# Nanobody variants against a Shewanella algicola WD40 repeat protein

The nanobody covers the C-terminal strands and nearby loops of a WD40 repeat domain-containing protein from Shewanella algicola, a surface of aromatic side chains, charged groups and accessible backbone. All structures and binding outcomes here are computed, and none has been measured.

Target: MISSFSRPQQITSVSFDDANRRLFIADALDNNVIIDTQTTQSVSHLDYLERYRYFRQALFVNHGKNLITATSKQSVIYWDTSSGKELFHWDITAYNAGTTVFSMVMKPNGKLLTLSSNGALETWSL

Starting nanobody: DVQLQASGGGSVQAGGSLRLSCVASQNLLSLTEVGWYRQVPGSQRERVALIVGSITGYAGSVEGRFTISRDNAKNSIYLQMNNLKPEDSAVYYCRAKLRRIYWGQGTQVTVSS

The predicted pose of the binder on its target:
Amino acid sequence: MISSFSRPQQITSVSFDDANRRLFIADALDNNVIIDTQTTQSVSHLDYLERYRYFRQALFVNHGKNLITATSKQSVIYWDTSSGKELFHWDITAYNAGTTVFSMVMKPNGKLLTLSSNGALETWSL
Amino acid sequence: DVQLQASGGGSVQAGGSLRLSCVASQNLLSLTEVGWYRQVPGSQRERVALIVGSITGYAGSVEGRFTISRDNAKNSIYLQMNNLKPEDSAVYYCRAKLRRIYWGQGTQVTVSS
Repeated sequence: MISSFSRPQQITSVSFDDANRRLFIADALDNNVIIDTQTTQSVSHLDYLERYRYFRQALFVNHGKNLITATSKQSVIYWDTSSGKELFHWDITAYNAGTTVFSMVMKPNGKLLTLSSNGALETWSL
Repeated sequence: DVQLQASGGGSVQAGGSLRLSCVASQNLLSLTEVGWYRQVPGSQRERVALIVGSITGYAGSVEGRFTISRDNAKNSIYLQMNNLKPEDSAVYYCRAKLRRIYWGQGTQVTVSS
């Protein structure tokens, strides 16, 4: 049996914070929500107003107090999870206009590692 | 509007250290990001270090060897470069971003083997 559900929501990234019972869900329509996985209720919404720039990746950091998101371009944004407000943002090194954050991961030493679509590898202290 | 004066370059042997300085003509507190870039002739400038708020970032090739810092009281941006290698030889430029991007004039670093 095939099931269907209503649009317009299209999920673009999901991130689970295993230690703090948090789930981040992003979609293409800026419905970027942090959910308590135990109660299934919304904790906060990201205050994000950038039309047509959705999040492809997200990582919880600092014991779930902060969230890092990568847009569909070169931008990386650091969030306060409880307020849903941006604290700051930066760009990865982009050698051309089409560069994106291809992958990002939190290293065991607490540093963020980013790989661009052009192969630039950069390390970030948060 | 903002002028950046870079200094501290020079010649050192491999394994040596240098400290680059960049003095801004205006208060650094309003700058959204500051960084160091380097360029060899025939290549585009590459970013080696960046500060944005509490975030610092480094190119993988200099991670663990270079340290960027800022002193807002002295309107200065620094790059401490340790364990220098011949491939670090380049002109180093400081860069600051406010509403516009501002570049220093560059300072030459030459590392001999």

Numbering is sequential along each chain, with no antibody scheme. At the start, the binder's CDR2 residues L50, V52 and I55 lie against a patch formed by target F88, W90, W124 and L126. Binder T56, Y58 and G60 form backbone hydrogen bonds with target S125, T123 and L121, respectively. In the framework, R47 hydrogen-bonds to target D91 and T93 and forms a salt bridge with E122, while E63 pairs with target K111.

Each variant is built on and compared with the reference, the best design so far. Replacements are always in the binder.

## 1. G57A/Y58H

The G57A/Y58H variant is predicted to be a far worse binder than the reference. In the reference, G57 grazes target T123 and W124, and Y58 bonds to the T123 backbone. The variant has no reliable pose, so its contacts cannot show which replacement is responsible.

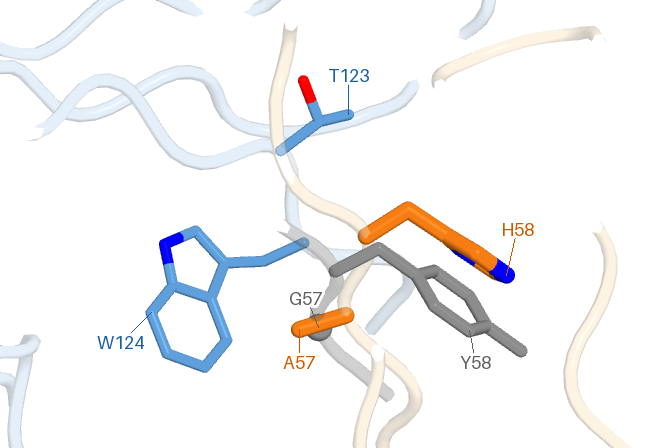
Y58H and G57A near target T123 and W124, with old side chains gray, new ones orange and target residues blue. Each close-up shows one of several predicted models, with close polar atoms joined by dashes; only those that persist from model to model count as bonds in the text.

## 2. I55V/G57F

I55V/G57F strongly disfavors predicted binding, and no dependable pose emerges. Valine shortens the side chain resting on target F88, W90 and L126, while phenylalanine adds a ring where glycine has only a hydrogen. Lost packing, crowding or both could be at work.

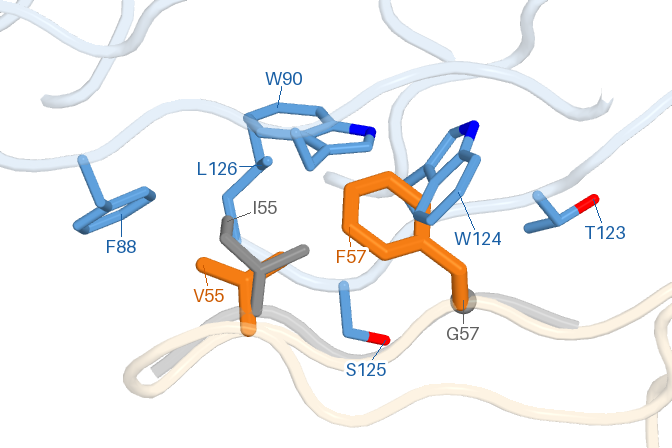
I55V and G57F laid onto the reference pose, near target F88, W90, W124 and L126.

## 3. S54D/G57S

S54D/G57S makes for a much worse predicted binder, with no settled placement on the target. Aspartate brings a charge to a position that brushes target F88, S125 and L126. Serine is small, but as the third unfavorable variant to replace G57, this one suggests that any side chain there may be costly.

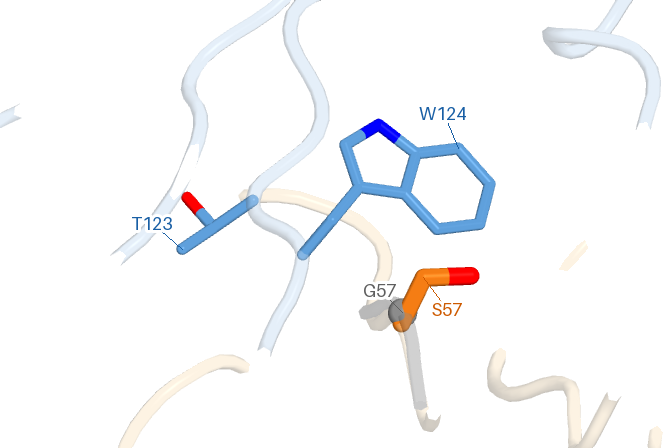
G57S laid onto the reference pose, beside target T123 and W124.

## 4. S54T/Y58P

The S54T/Y58P variant is a better predicted binder and becomes the reference. T54 keeps serine's light contacts. Proline, which has no amide hydrogen to donate, loses the backbone bond to target T123 and instead rests on E122 and W124. Binder A59 takes over that bond and packs on T123, and V52 gains contact with target F88.

The binder's R47 and E63 salt bridges and the G60 backbone bond are lost. The new packing may outweigh them, though neither replacement can be credited alone.

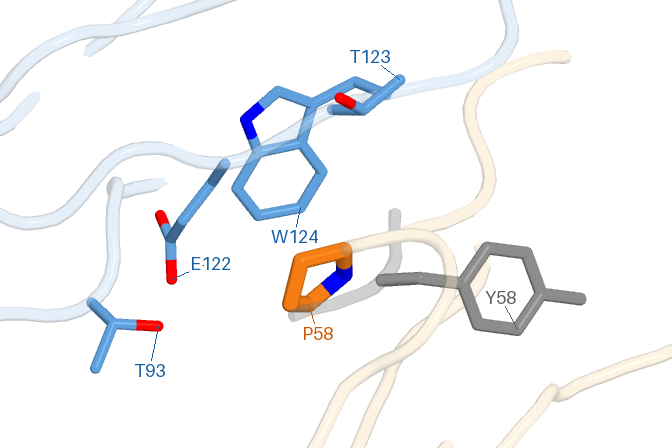
Y58P among target T93, E122, T123 and W124.

## 5. I55L/G57K

I55L/G57K heavily disfavors binding in the model, leaving no trustworthy pose. In the reference, I55 meets target F88, W90, W124 and L126. Leucine keeps its size but moves the branch point, and lysine puts a long, charged chain beside target T123 and W124. Either could spoil the fit.

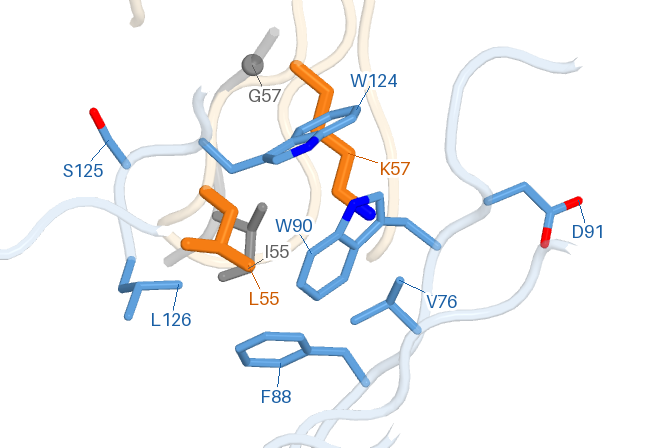
I55L and G57K laid onto the reference pose, near target F88, W90, W124 and L126.

## 6. G53H/P58G

G53H/P58G leaves predicted binding about unchanged, so the reference stays. H53 packs on target F88, which glycine only skims. G58 gives up proline's packing and takes the T123 backbone bond back from A59. The R47 salt bridge and G60 bond return, and E63 pairs with target K107, but V52 leaves F88. These gains and losses appear to cancel.

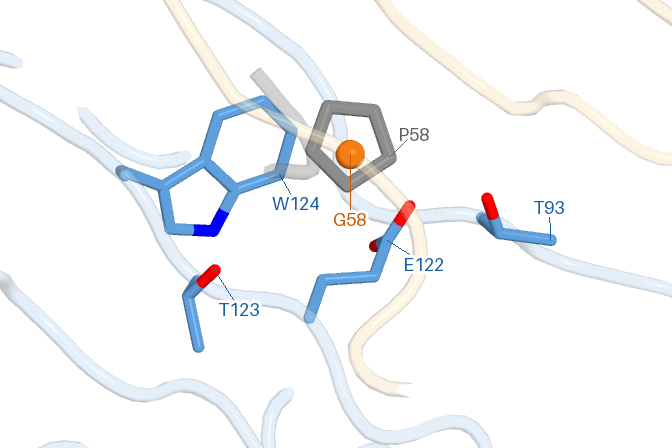
P58G among target T93, E122, T123 and W124.

## 7. L50K/I55N/G57L

The L50K/I55N/G57L variant is predicted to bind far worse than the reference and cannot be placed with confidence. L50 loses its hydrocarbon character next to target W124, as does I55 over the wider aromatic patch. Burying charged or polar groups there is probably costly, although the loss of G57 might suffice.

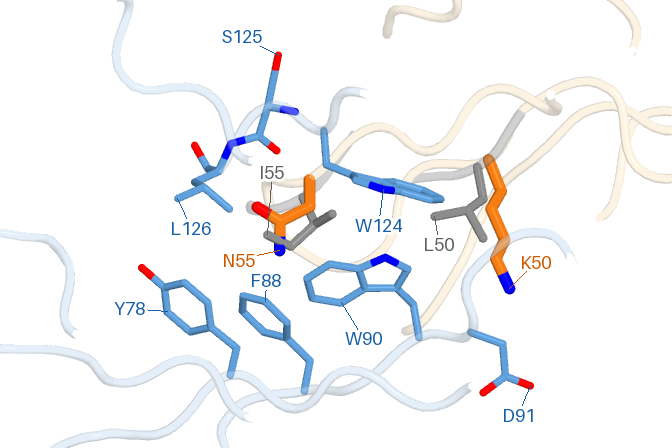
I55N and L50K laid onto the reference pose, near target F88, W90, W124 and L126.

## 8. T54L/G57L

T54L/G57L sharply disfavors predicted binding, with no reliable pose. Leucine removes the hydroxyl of T54 and adds bulk near target F88 and L126. Here L50 and I55 are intact, so preserving those hydrophobic side chains does not rescue this variant with leucine at 57.

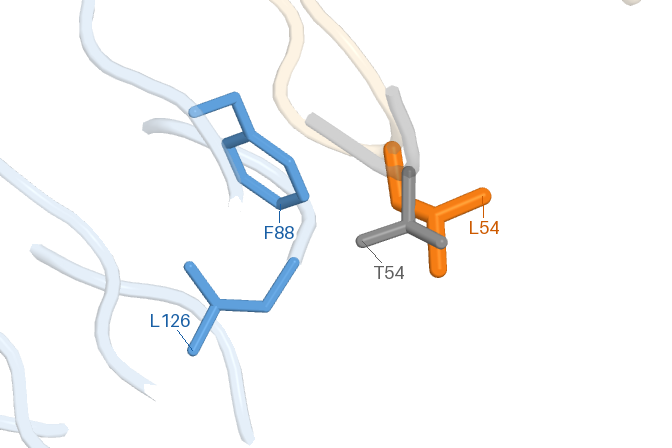
T54L laid onto the reference pose, beside target F88 and L126.

## 9. T54N/G57A

T54N/G57A makes for a far worse computed binder, again without a clear pose. Asparagine keeps position 54 polar, and alanine adds only a methyl group at 57. G57 may sit too close to target T123 and W124 for even that, or adopt a backbone shape that other residues resist.

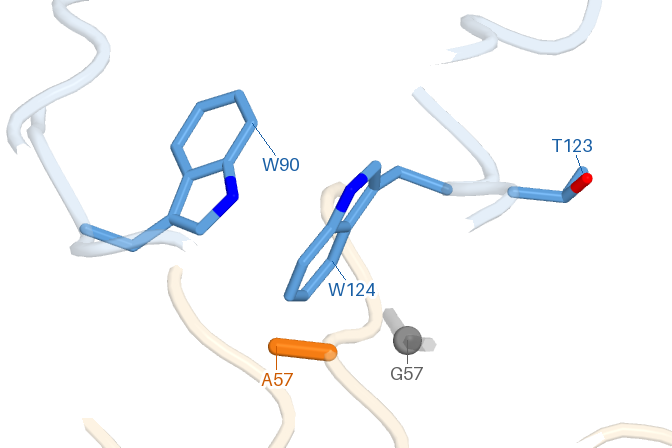
G57A laid onto the reference pose, near target W90, T123 and W124.

## 10. S30Y/V52Q/P58Y

The S30Y/V52Q/P58Y variant is predicted to be about as good a binder as the reference, which is retained. Position 30, in CDR1, has no lasting target contact before or after. Q52 trades valine's packing on target F88 for glancing contact with H89 and W90. Y58 reclaims the T123 bond from A59, the G60 bond returns, and R47 engages target T93 and E122. Recovered polar contacts may offset the lost packing.

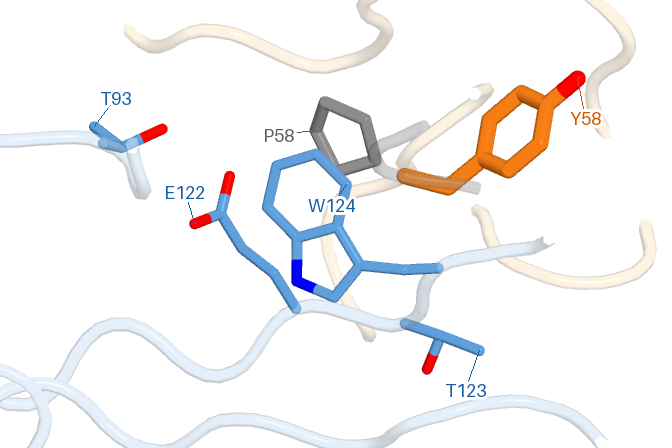
P58Y among target T93, E122, T123 and W124.

## 11. V52A/I55V

V52A/I55V strongly disfavors modelled binding, and the pose becomes uncertain. Both replacements trim side chains that lie on target F88, with I55 also covering W90, W124 and L126. Since G57 is retained, the result suggests that filling this hydrophobic patch matters in its own right.

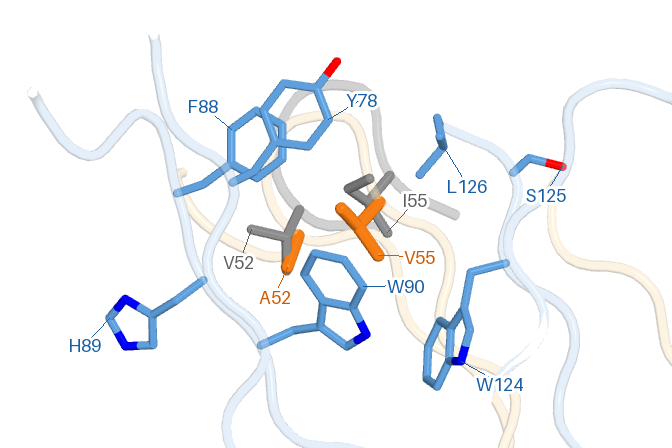
I55V and V52A laid onto the reference pose, near target F88, W90, W124 and L126.

## 12. A59V/R100G

A59V/R100G makes for a better predicted binder, and both replacements are carried forward. V59 keeps alanine's backbone bond and packing with target T123, and its larger side chain also reaches W124. Position 100, in CDR3, makes no persistent target contact as either residue. The added packing is a plausible cause, but an indirect effect of R100G cannot be excluded.

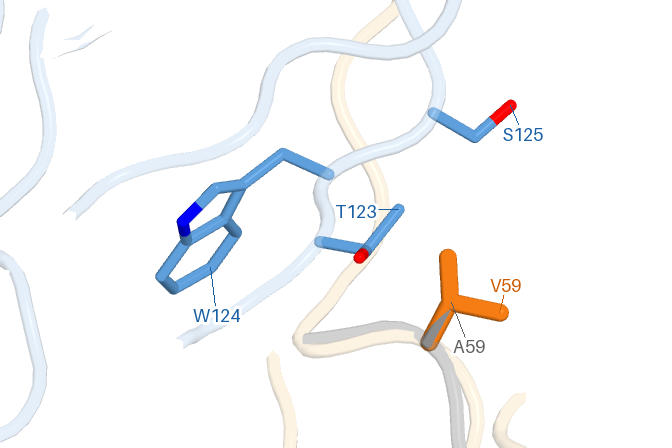
A59V beside target T123, W124 and S125.

## 13. T56I/P58G/V59A

The T56I/P58G/V59A variant is a far worse predicted binder than the reference. I56 keeps the backbone bond to target S125. G58 bonds to T123 but lacks proline's packing, and A59 leaves T123 and W124, only brushing L121 and E122. V52 also loses target F88.

Binder Q44 gains contact with target Y95, and the R47 salt bridge and G60 bond return. These apparently cannot make up for thinner packing around W124.

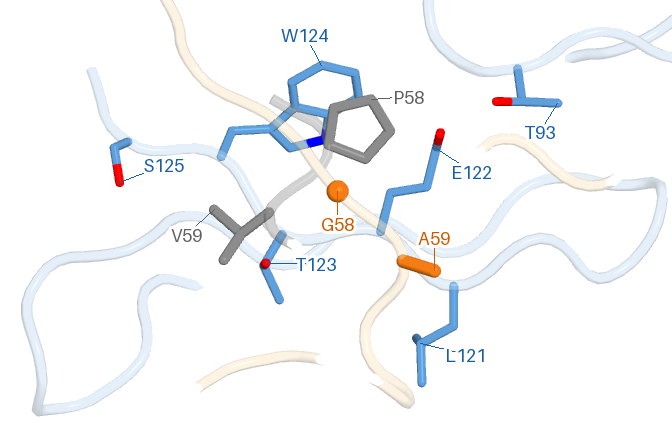
P58G and V59A near target L121, E122, T123 and W124.

## 14. I55V/P58A

I55V/P58A greatly disfavors predicted binding. V55 still meets target F88, W90 and L126 but no longer reaches W124. A58 exchanges proline's packing for the T123 backbone bond, while V59 loses T123 and V52 loses F88. R47 and G60 regain their polar contacts, yet reduced hydrophobic coverage again seems to dominate.

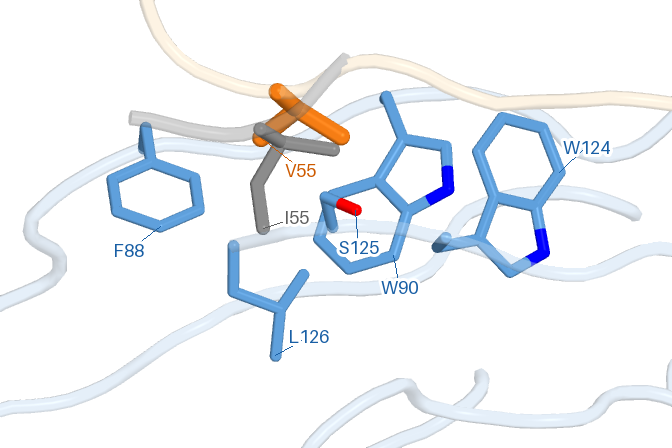
I55V beside target F88, W90, W124, S125 and L126.

## 15. T54G/G57F

T54G/G57F makes for a much worse binder by prediction, with no credible pose. Glycine removes the side chain that skims target F88, S125 and L126. The new ring at 57 would probably crowd T123 and W124, and a smaller residue at 54 brings no rescue.

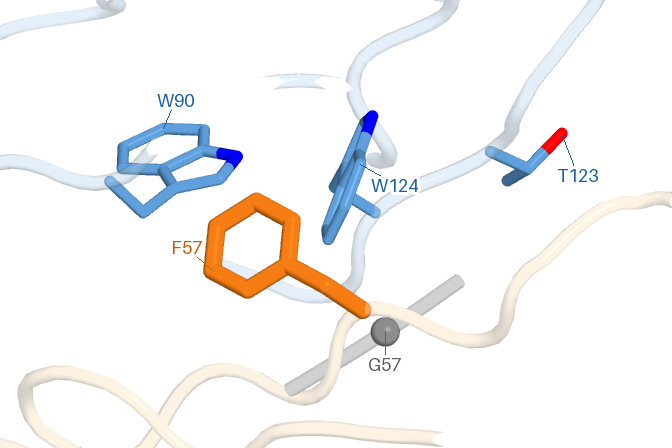
G57F laid onto the reference pose, near target W90, T123 and W124.

## 16. V34L/T56I/P58G

The V34L/T56I/P58G variant is predicted to be a better binder and becomes the reference. Position 34, in CDR1, has no steady target contact before or after. I56 keeps the S125 backbone bond, and G58 takes the T123 bond from V59, which also loses its packing on target T123 and W124. R47 regains target T93 and E122, and V52 adds W90.

Variant 13 shares T56I/P58G, so the opposite outcome traces to L34, V59 or both. The contacts do not settle which.

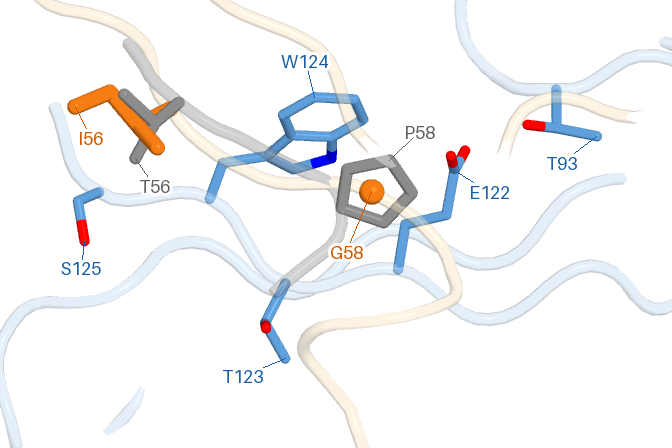
P58G and T56I near target E122, T123, W124 and S125.

## The best design and what the predictions favor

The best design carries V34L/S54T/T56I/Y58G/A59V/R100G. It has a confidently modelled interface and is predicted to bind far better than the start.

Its sequence: DVQLQASGGGSVQAGGSLRLSCVASQNLLSLTELGWYRQVPGSQRERVALIVGTIIGGVGSVEGRFTISRDNAKNSIYLQMNNLKPEDSAVYYCRAKLRGIYWGQGTQVTVSS

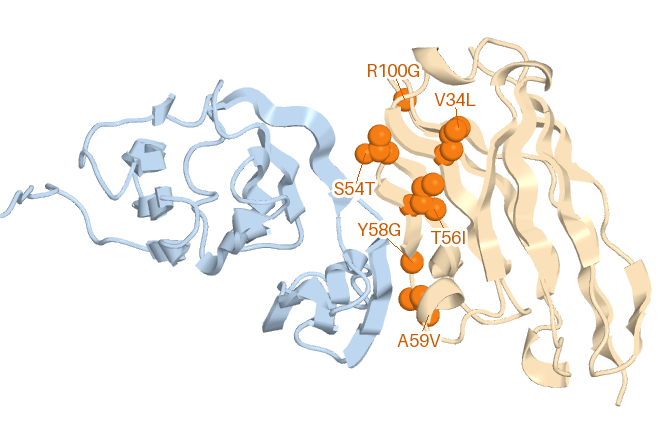
The whole complex, with the target pale blue, the binder pale orange and side chains that differ from the start as orange spheres.

The predictions favor hydrophobic side chains over the target's aromatic patch. Binder L50 covers W90 and W124, V52 covers F88 and W90, and I55 spans Y78, F88, W90, W124 and L126. At the rim, T54 suits a mixed site, packing on F88 and hydrogen-bonding to the L126 backbone.

They also favor backbone pairing with the target's last strand, from binder 56 to S125 and from 58 to T123. Side chains can vary here: threonine or isoleucine at 56, and glycine, proline or tyrosine at 58, depending on the neighbors. Further along, binder V59 and V62 pack on target E122, V62 also meets L121, and S61 hydrogen-bonds to T123. R47 supplies a positive charge for target E122 and hydrogen bonds to D91 and T93, though regaining its contacts does not guarantee a better prediction.

Above all, the predictions favor keeping glycine at 57 and isoleucine at 55, and avoiding changes that thin the hydrophobic packing. Every variant replacing either residue fares far worse, even with alanine at 57 or valine at 55, although neither position is ever changed alone.